The binder covers a surface of short helices and the glycine-containing loops between them, where aromatic and aliphatic side chains lie among polar and charged ones. This surface belongs to a DUF6699 domain-containing protein from Marasmiineae, and the sequence used may be a single domain of it. Every structure and outcome here is computed, and none comes from a binding experiment.

The target: MHPLLASTHLSHAPISYDVRLAPSSTSIVDRRTRTPIPPHTLSQPATDPPSAKSVLRCDKLPWPVIFHAASTITNLDLLRAVHSALSMQVTQEEWDALGHGTHAQLKATRAYETRCAAAGLGTGAWEGGIRRIDWLGEKTCLVGIEVDRSSVESGVGKLIFARP

The starting design, an 82-residue minibinder: MFIPISLEFKGEIVLINLEIRKAGRRSRRRSGGSDSTVNIRIFYKKRKKDLQKLVKKIIKILKLIFKAKGFEVKVEEEEFKN

Folding the sequences together gives this model.
């Protein structure tokens, strides 16, 4: 994993990216300095060795983030894929699979309500419906990707989120 | 588009699932029929009389709101198994 994204159980990566926001020069920053990550760094391969595919999971999400590129996945491509995946609407079938009235459904409903309340009434957030990002609750800031050292496939890892 | 709502009334949970399908922008040129739909699924313990009364009121209000916005409304009441 590129040093920008590499997280361990001991330390977060240098990146700070709030996935509620589209990836940009203002939303993708160095966690310590709070300055934009240079465009050159964002254009570098996200994995070592470089890969055209990525499978990222998160303990909070029942769905993996799966991304295939036409060529080498860059750091920016990966961040865009994560943002796009978390912005997806949840289907009735996916919702029903959690089981009606379960803790999983109620927790997601509360997170959705909290997000809409924070955005403000009349902003259209409520009318947009529940989205996969609602499973992250308050921990919307991507602070790294952990890779299993035993894995032989590049582009496989675990997304690590923290509070903004 | 999917909107979950949870309510608690007298220690019991009522779940309301709104599946909303909005008509495209071009559909506003058509009069007469509605191209927008909402499917309302409501889960509650149907044997509870207080919940039956609450749910009937909720259905009335939701139908009024969505029909006023030009939606065709479908309602399904389902037994809450858990």
């Amino acid at each position: 994993m590129h040093p920008l994204l590499a997280s361990t159980h001991l330390s977060h990566a240098p990146i700070s990216y709030d996935v509620r926001l589209a990836p940009s020069s203002t939303s993708i920053v160095d966690r310590r300095t709070r300055t934009p990550i240079p465009p050159h760094t964002l254009s570098q391969p996200a994995t070592d060795p470089p890969s055209a595919k990525s499978v990222l999971r998160c303990d909070k999400l029942p769905w993996p983030v799966i991304f295939h590129a036409a060529s080498t996945i860059t750091n920016l491509d990966l961040l865009r894929a994560v943002h796009s995946a978390l912005s997806m609407q949840v289907t009735q079938e996916e919702w029903d699979a959690l089981g009606h009235g379960t803790h999983a459904q109620l927790k997601a409903t509360r997170a959705y309500e909290t997000r809409c309340a924070a955005a403000g009434l009349g902003t259209g957030a409520w009318e947009g419906g529940i989205r996969r990002i609602d499973w992250l609750g308050e921990k919307t800031c991507l602070v790294g990707i952990e890779v299993d050292r035993s894995s032989v496939e590049s582009g496989v890892g675990k997304l690590i989120f923290a509070r903004p | 588009m999917f909107i979950p709502i949870s309510l608690e009334f007298k220690g019991e949970i009522v779940l309301i699932n709104l599946e909303i399908r909005k008509a495209g922008r071009r559909s506003r040129r058509r009069s007469g029929g509605s191209d927008s739909t909402v499917n309302i699924r409501i889960f509650y313990k149907k044997r509870k009389k207080d919940l039956q009364k609450l749910v009937k009121k909720i259905i009335k209000i939701l139908k009024l709101i969505f029909k006023a916005k030009g939606f065709e409304v479908k309602v399904e009441e389902e037994e809450f198994k858990n």

At the start, the binder's first strand, from M1 to P4, lies against target residues that include W95, Y112 and I130. Its second and third strands reach target Q92, D96 and H100, and its loop residue F80 touches target G101. Each round makes one or more substitutions in the parent, meaning the best design so far, and is judged against it.

What does N17I do in the binder's second strand? Predicted binding stays about level, so the parent is kept. The asparagine only grazes target W95, D96 and H100, whereas isoleucine packs against W95. Binder S6 gains hydrogen bonds to target E113, but binder F2 loses its backbone pairing with target I130, and these changes may cancel.

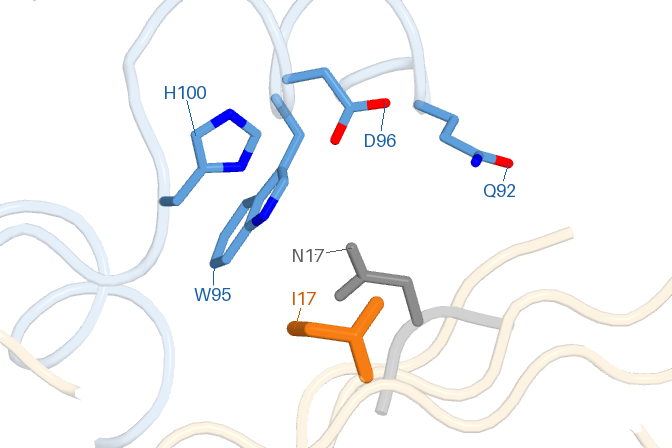
N17I near target Q92, W95, D96 and H100, with the old side chain gray, the new one orange and the target's residues blue. Only one of the repeated predictions is pictured each time, with dashes for its possible hydrogen bonds; the text counts only contacts that most of the models share.

How does D35G, in a binder loop, fare? It makes no appreciable difference to predicted binding and is set aside. Neither aspartate nor glycine holds a steady contact with the target, which probably explains why removing the charge matters so little.

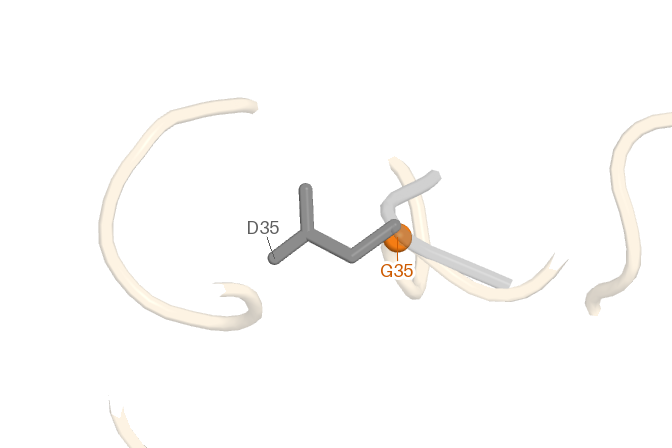
D35G, with no target residue close enough to be drawn.

What follows from L15M in the second strand? The prediction is essentially unchanged, and leucine stays. Leucine rests against target H100, while the more flexible methionine reaches target L106, as binder I13 now does too. One packing partner seems to have been traded for another of similar worth.

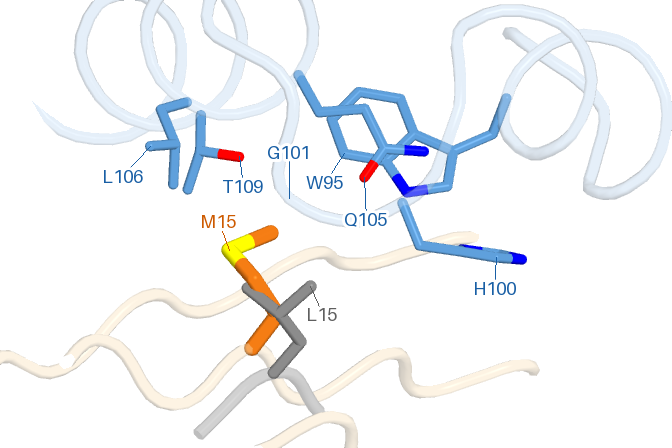
L15M beside target W95, H100, G101, Q105, L106 and T109.

What happens with P4W in the first strand? This is a large predicted loss, and proline is retained. Its compact ring nestles among target W95, T109, Y112 and I130. With tryptophan, the binder has no reliable modelled placement, so there are no new contacts to compare. The likely cause is too much bulk for the hollow, though proline's constraint on the backbone may also count.

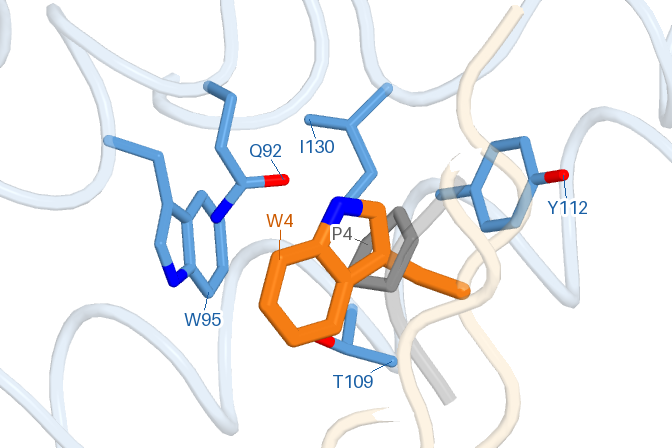
P4W among target Q92, W95, T109, Y112 and I130.

How does E19N affect the second strand's binding? The variant is a better predicted binder and becomes the parent. Glutamate simply leans on target Q92, while asparagine keeps that contact and adds a hydrogen bond. A short, neutral amide can both donate and accept hydrogen bonds, which plausibly suits the glutamine opposite.

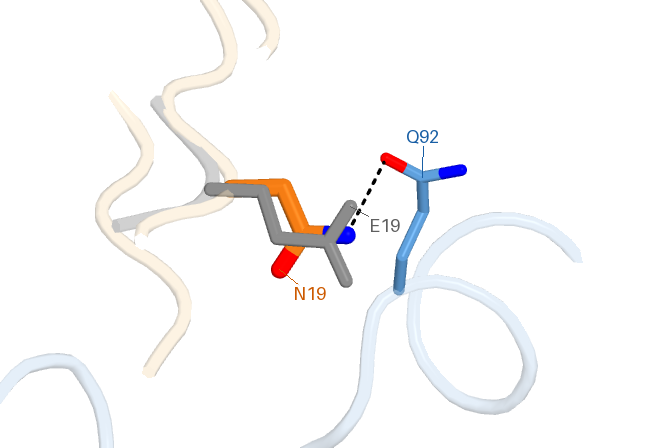
E19N next to target Q92.

What comes of M1L at the binder's N-terminus? It brings a predicted gain and is carried forward with E19N. Methionine spreads over target E127, G128 and G129, but leucine touches only G128. Binder F2 picks up target T91, and binder S6 forms hydrogen bonds to target E113, while the salt bridge from binder R41 to target D96 and the packing of binder N19 on target Q92 lapse. The benefit may come from how the whole first strand settles.

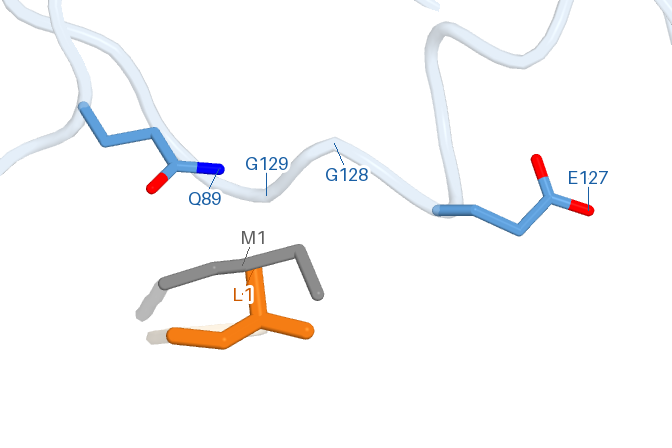
M1L alongside target Q89, E127, G128 and G129.

What does N17I do in a parent carrying M1L/E19N? Here it is predicted to bind far worse and is dropped. Both side chains pack against target W95, so isoleucine finds no new partner. Binder L1 slips from target G128 to E127, and binder F2 again loses its backbone bond to target I130. That bond also broke in the first round without a net penalty, so it cannot be the whole explanation: a substitution's effect depends on its background.

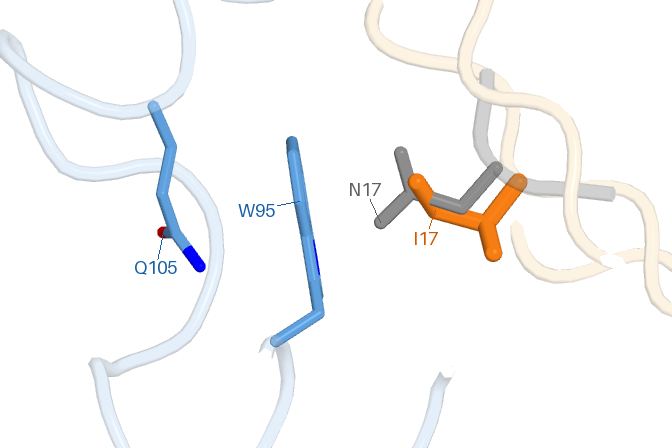
N17I near target W95 and Q105.

How does K81Y, near the binder's C-terminus, turn out? It makes a much poorer predicted binder, and lysine remains. Both residues form a backbone hydrogen bond with target G101, but only lysine packs against target T102. A rigid ring may fit this loop less well than a flexible chain, although so small a contact change hardly accounts for the size of the loss.

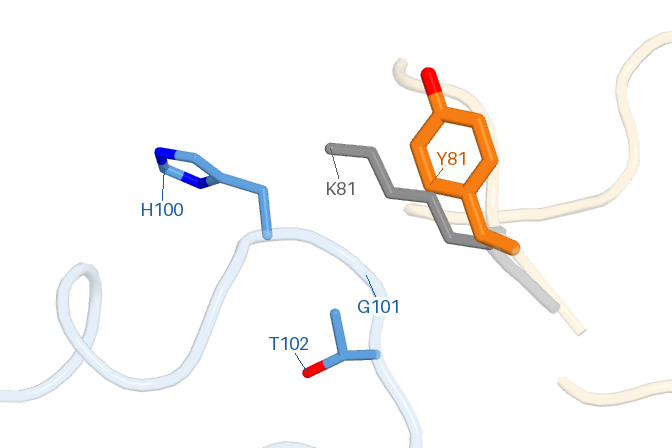
K81Y by target H100, G101 and T102.

What is the effect of F43Y in the third strand? The design is predicted to bind better and takes over as parent. Tyrosine preserves the ring's packing on target H100 and G101 and adds a hydrogen bond to H100, so its hydroxyl is the likely source of the gain. The salt bridge from binder R41 to target D96 also returns, though R41 leaves target H100 and binder K81 leaves target T102.

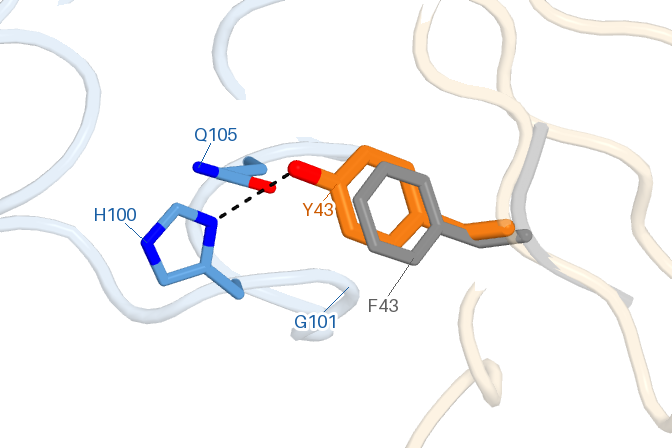
F43Y against target H100, G101 and Q105.

Where does F80I, in the binder's C-terminal loop, lead? The result is a predicted loss, so phenylalanine stays. In this parent its ring spans target G101, T102, H103 and L106, whereas isoleucine reaches only G101. Binder L15 also loses target Q105 and T109, suggesting that the broad ring helps seat its neighbours.

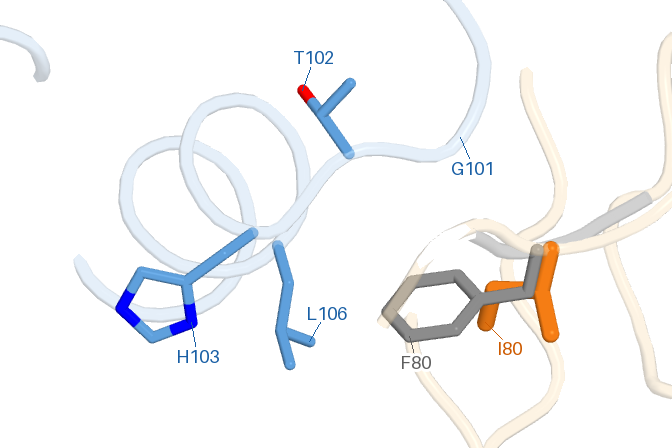
F80I facing target G101, T102, H103 and L106.

What about Y43F/F80V together? The pair is predicted to bind much worse and is discarded. Phenylalanine at binder position 43 still packs on target H100 but gives up the hydrogen bond and the contact with G101. Valine at 80 scarcely reaches target G101, and binder L15 again loses target Q105 and T109. Y43F undoes an earlier predicted gain, so the loss cannot be laid on valine alone.

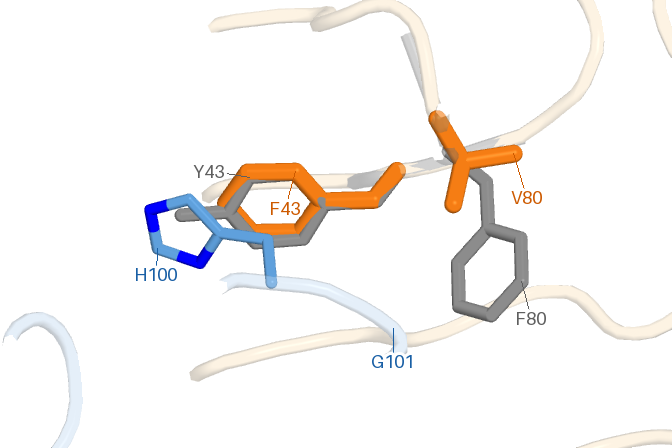
Y43F/F80V near target H100 and G101, with the old binder laid onto the new pose.

How does the combination L1M/F80L compare? It is a poorer predicted binder, leaving the parent in place. Methionine touches target E127 as well as G128, while leucine at 80 exchanges the phenylalanine's whole patch for target H100. Binder S6 loses its hydrogen bonds to target E113, the reverse of what accompanied M1L. Either substitution, or both, could be responsible.

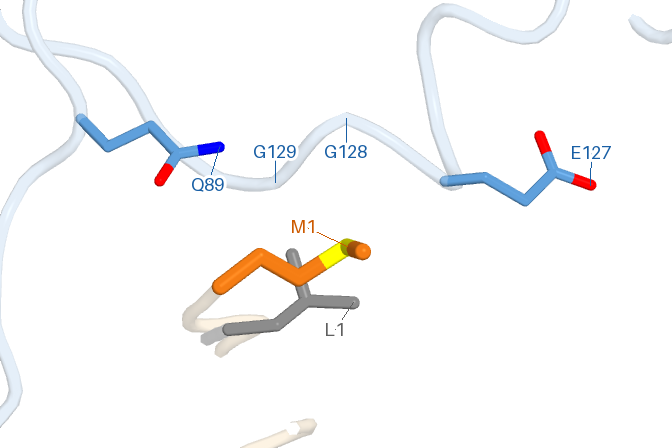
L1M beside target Q89, E127, G128 and G129.

What does F80H do? A large predicted loss follows, and it is not kept. Histidine only brushes target G101, and binder L15 moves from target Q105 and T109 to G101. Aromatic character alone is evidently insufficient, perhaps because this ring is smaller and more polar than phenylalanine's.

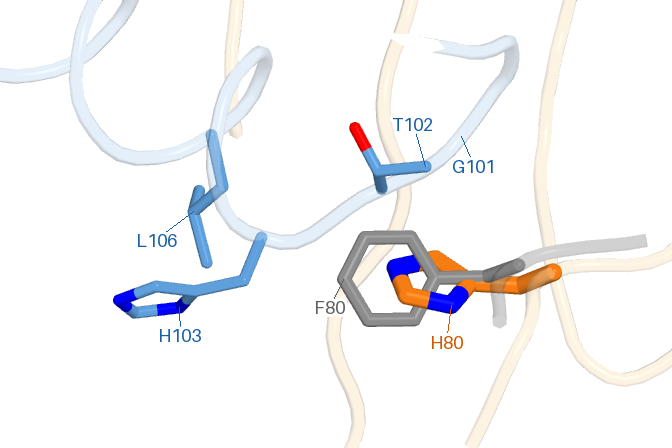
F80H opposite target G101, T102, H103 and L106.

How does N17H fare in the second strand? It is predicted to bind worse, so asparagine stays. Histidine keeps the packing on target W95 and even adds a hydrogen bond to it. The contacts therefore leave the loss unexplained, and they show that an extra hydrogen bond does not guarantee a predicted gain.

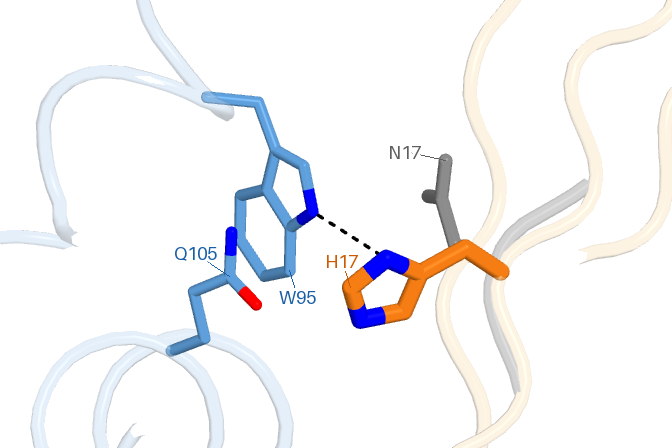
N17H close to target W95 and Q105.

What results from F2I/E8D, both in the first strand? Together they give a better predicted binder, which becomes the parent. Isoleucine keeps the phenylalanine's packing on target Q92 and I130 and its backbone bond to I130, and also reaches target W95. Glutamate at 8 only skims target R110, and aspartate has no lasting contact; binder I3 meanwhile loses target Y112. A β-branched residue suits a strand and may fit well here, but neither substitution is tested alone, so the credit belongs to the pair.

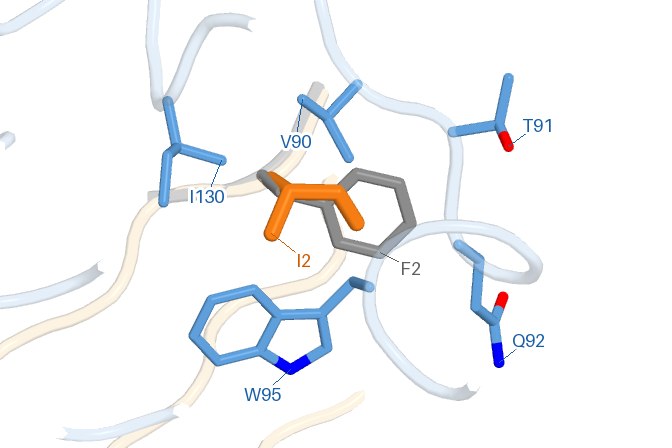
F2I among target V90, T91, Q92, W95 and I130.

What happens with F80W? Predicted binding is about the same, and the parent is retained. Tryptophan covers target G101, T102, H103 and L106 just as phenylalanine does, while binder I3 regains target Y112 and binder L15 adds target W95. The patch seems to accept a larger hydrophobic ring without rewarding it.

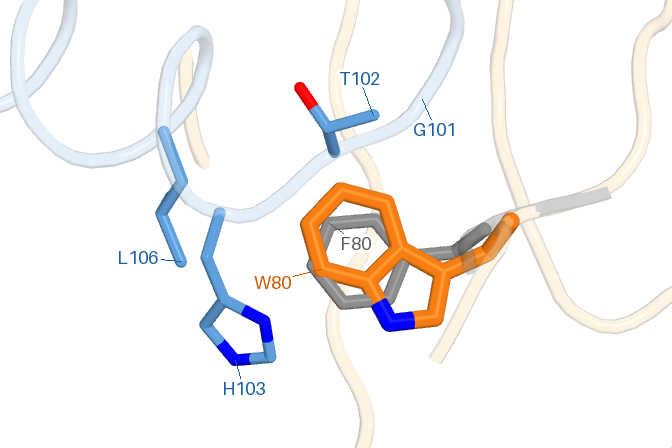
F80W over target G101, T102, H103 and L106.

The best design overall carries M1L/F2I/E8D/E19N/F43Y. It is predicted to bind far better than the starting design, and its interface is modelled with confidence.

Its sequence: LIIPISLDFKGEIVLINLNIRKAGRRSRRRSGGSDSTVNIRIYYKKRKKDLQKLVKKIIKILKLIFKAKGFEVKVEEEEFKN

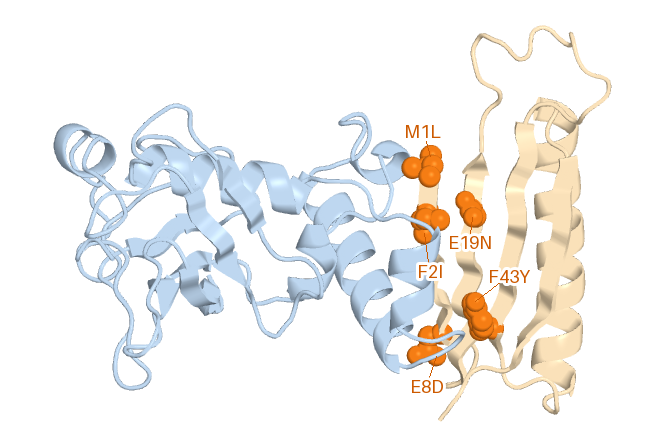
The whole final complex, with the target pale blue, the binder pale orange and the side chains that differ from the start as orange spheres.

Against this target, the predictions favor a first strand that pairs its backbone with target I130 and lays compact nonpolar side chains beside it. Binder position 1 does better with leucine than methionine, isoleucine at 2 works when combined with E8D, and proline at 4 fills the hollow among target W95, T109, Y112 and I130. Further along, binder S6 hydrogen-bonds to target E113, and binder I13 and L15 cover target L106.

The favored polar partners are asparagine at binder position 19 for target Q92 and tyrosine at 43 for target H100, with binder R41 pairing with target D96. Position 80 calls for a broad hydrophobic ring, phenylalanine or tryptophan, across target G101, T102, H103 and L106, with the backbone of binder K81 bonded to G101. The predictions argue against tryptophan at 4, tyrosine at 81, histidine or smaller aliphatic residues at 80, and replacing asparagine at 17 with isoleucine or histidine in the improved designs.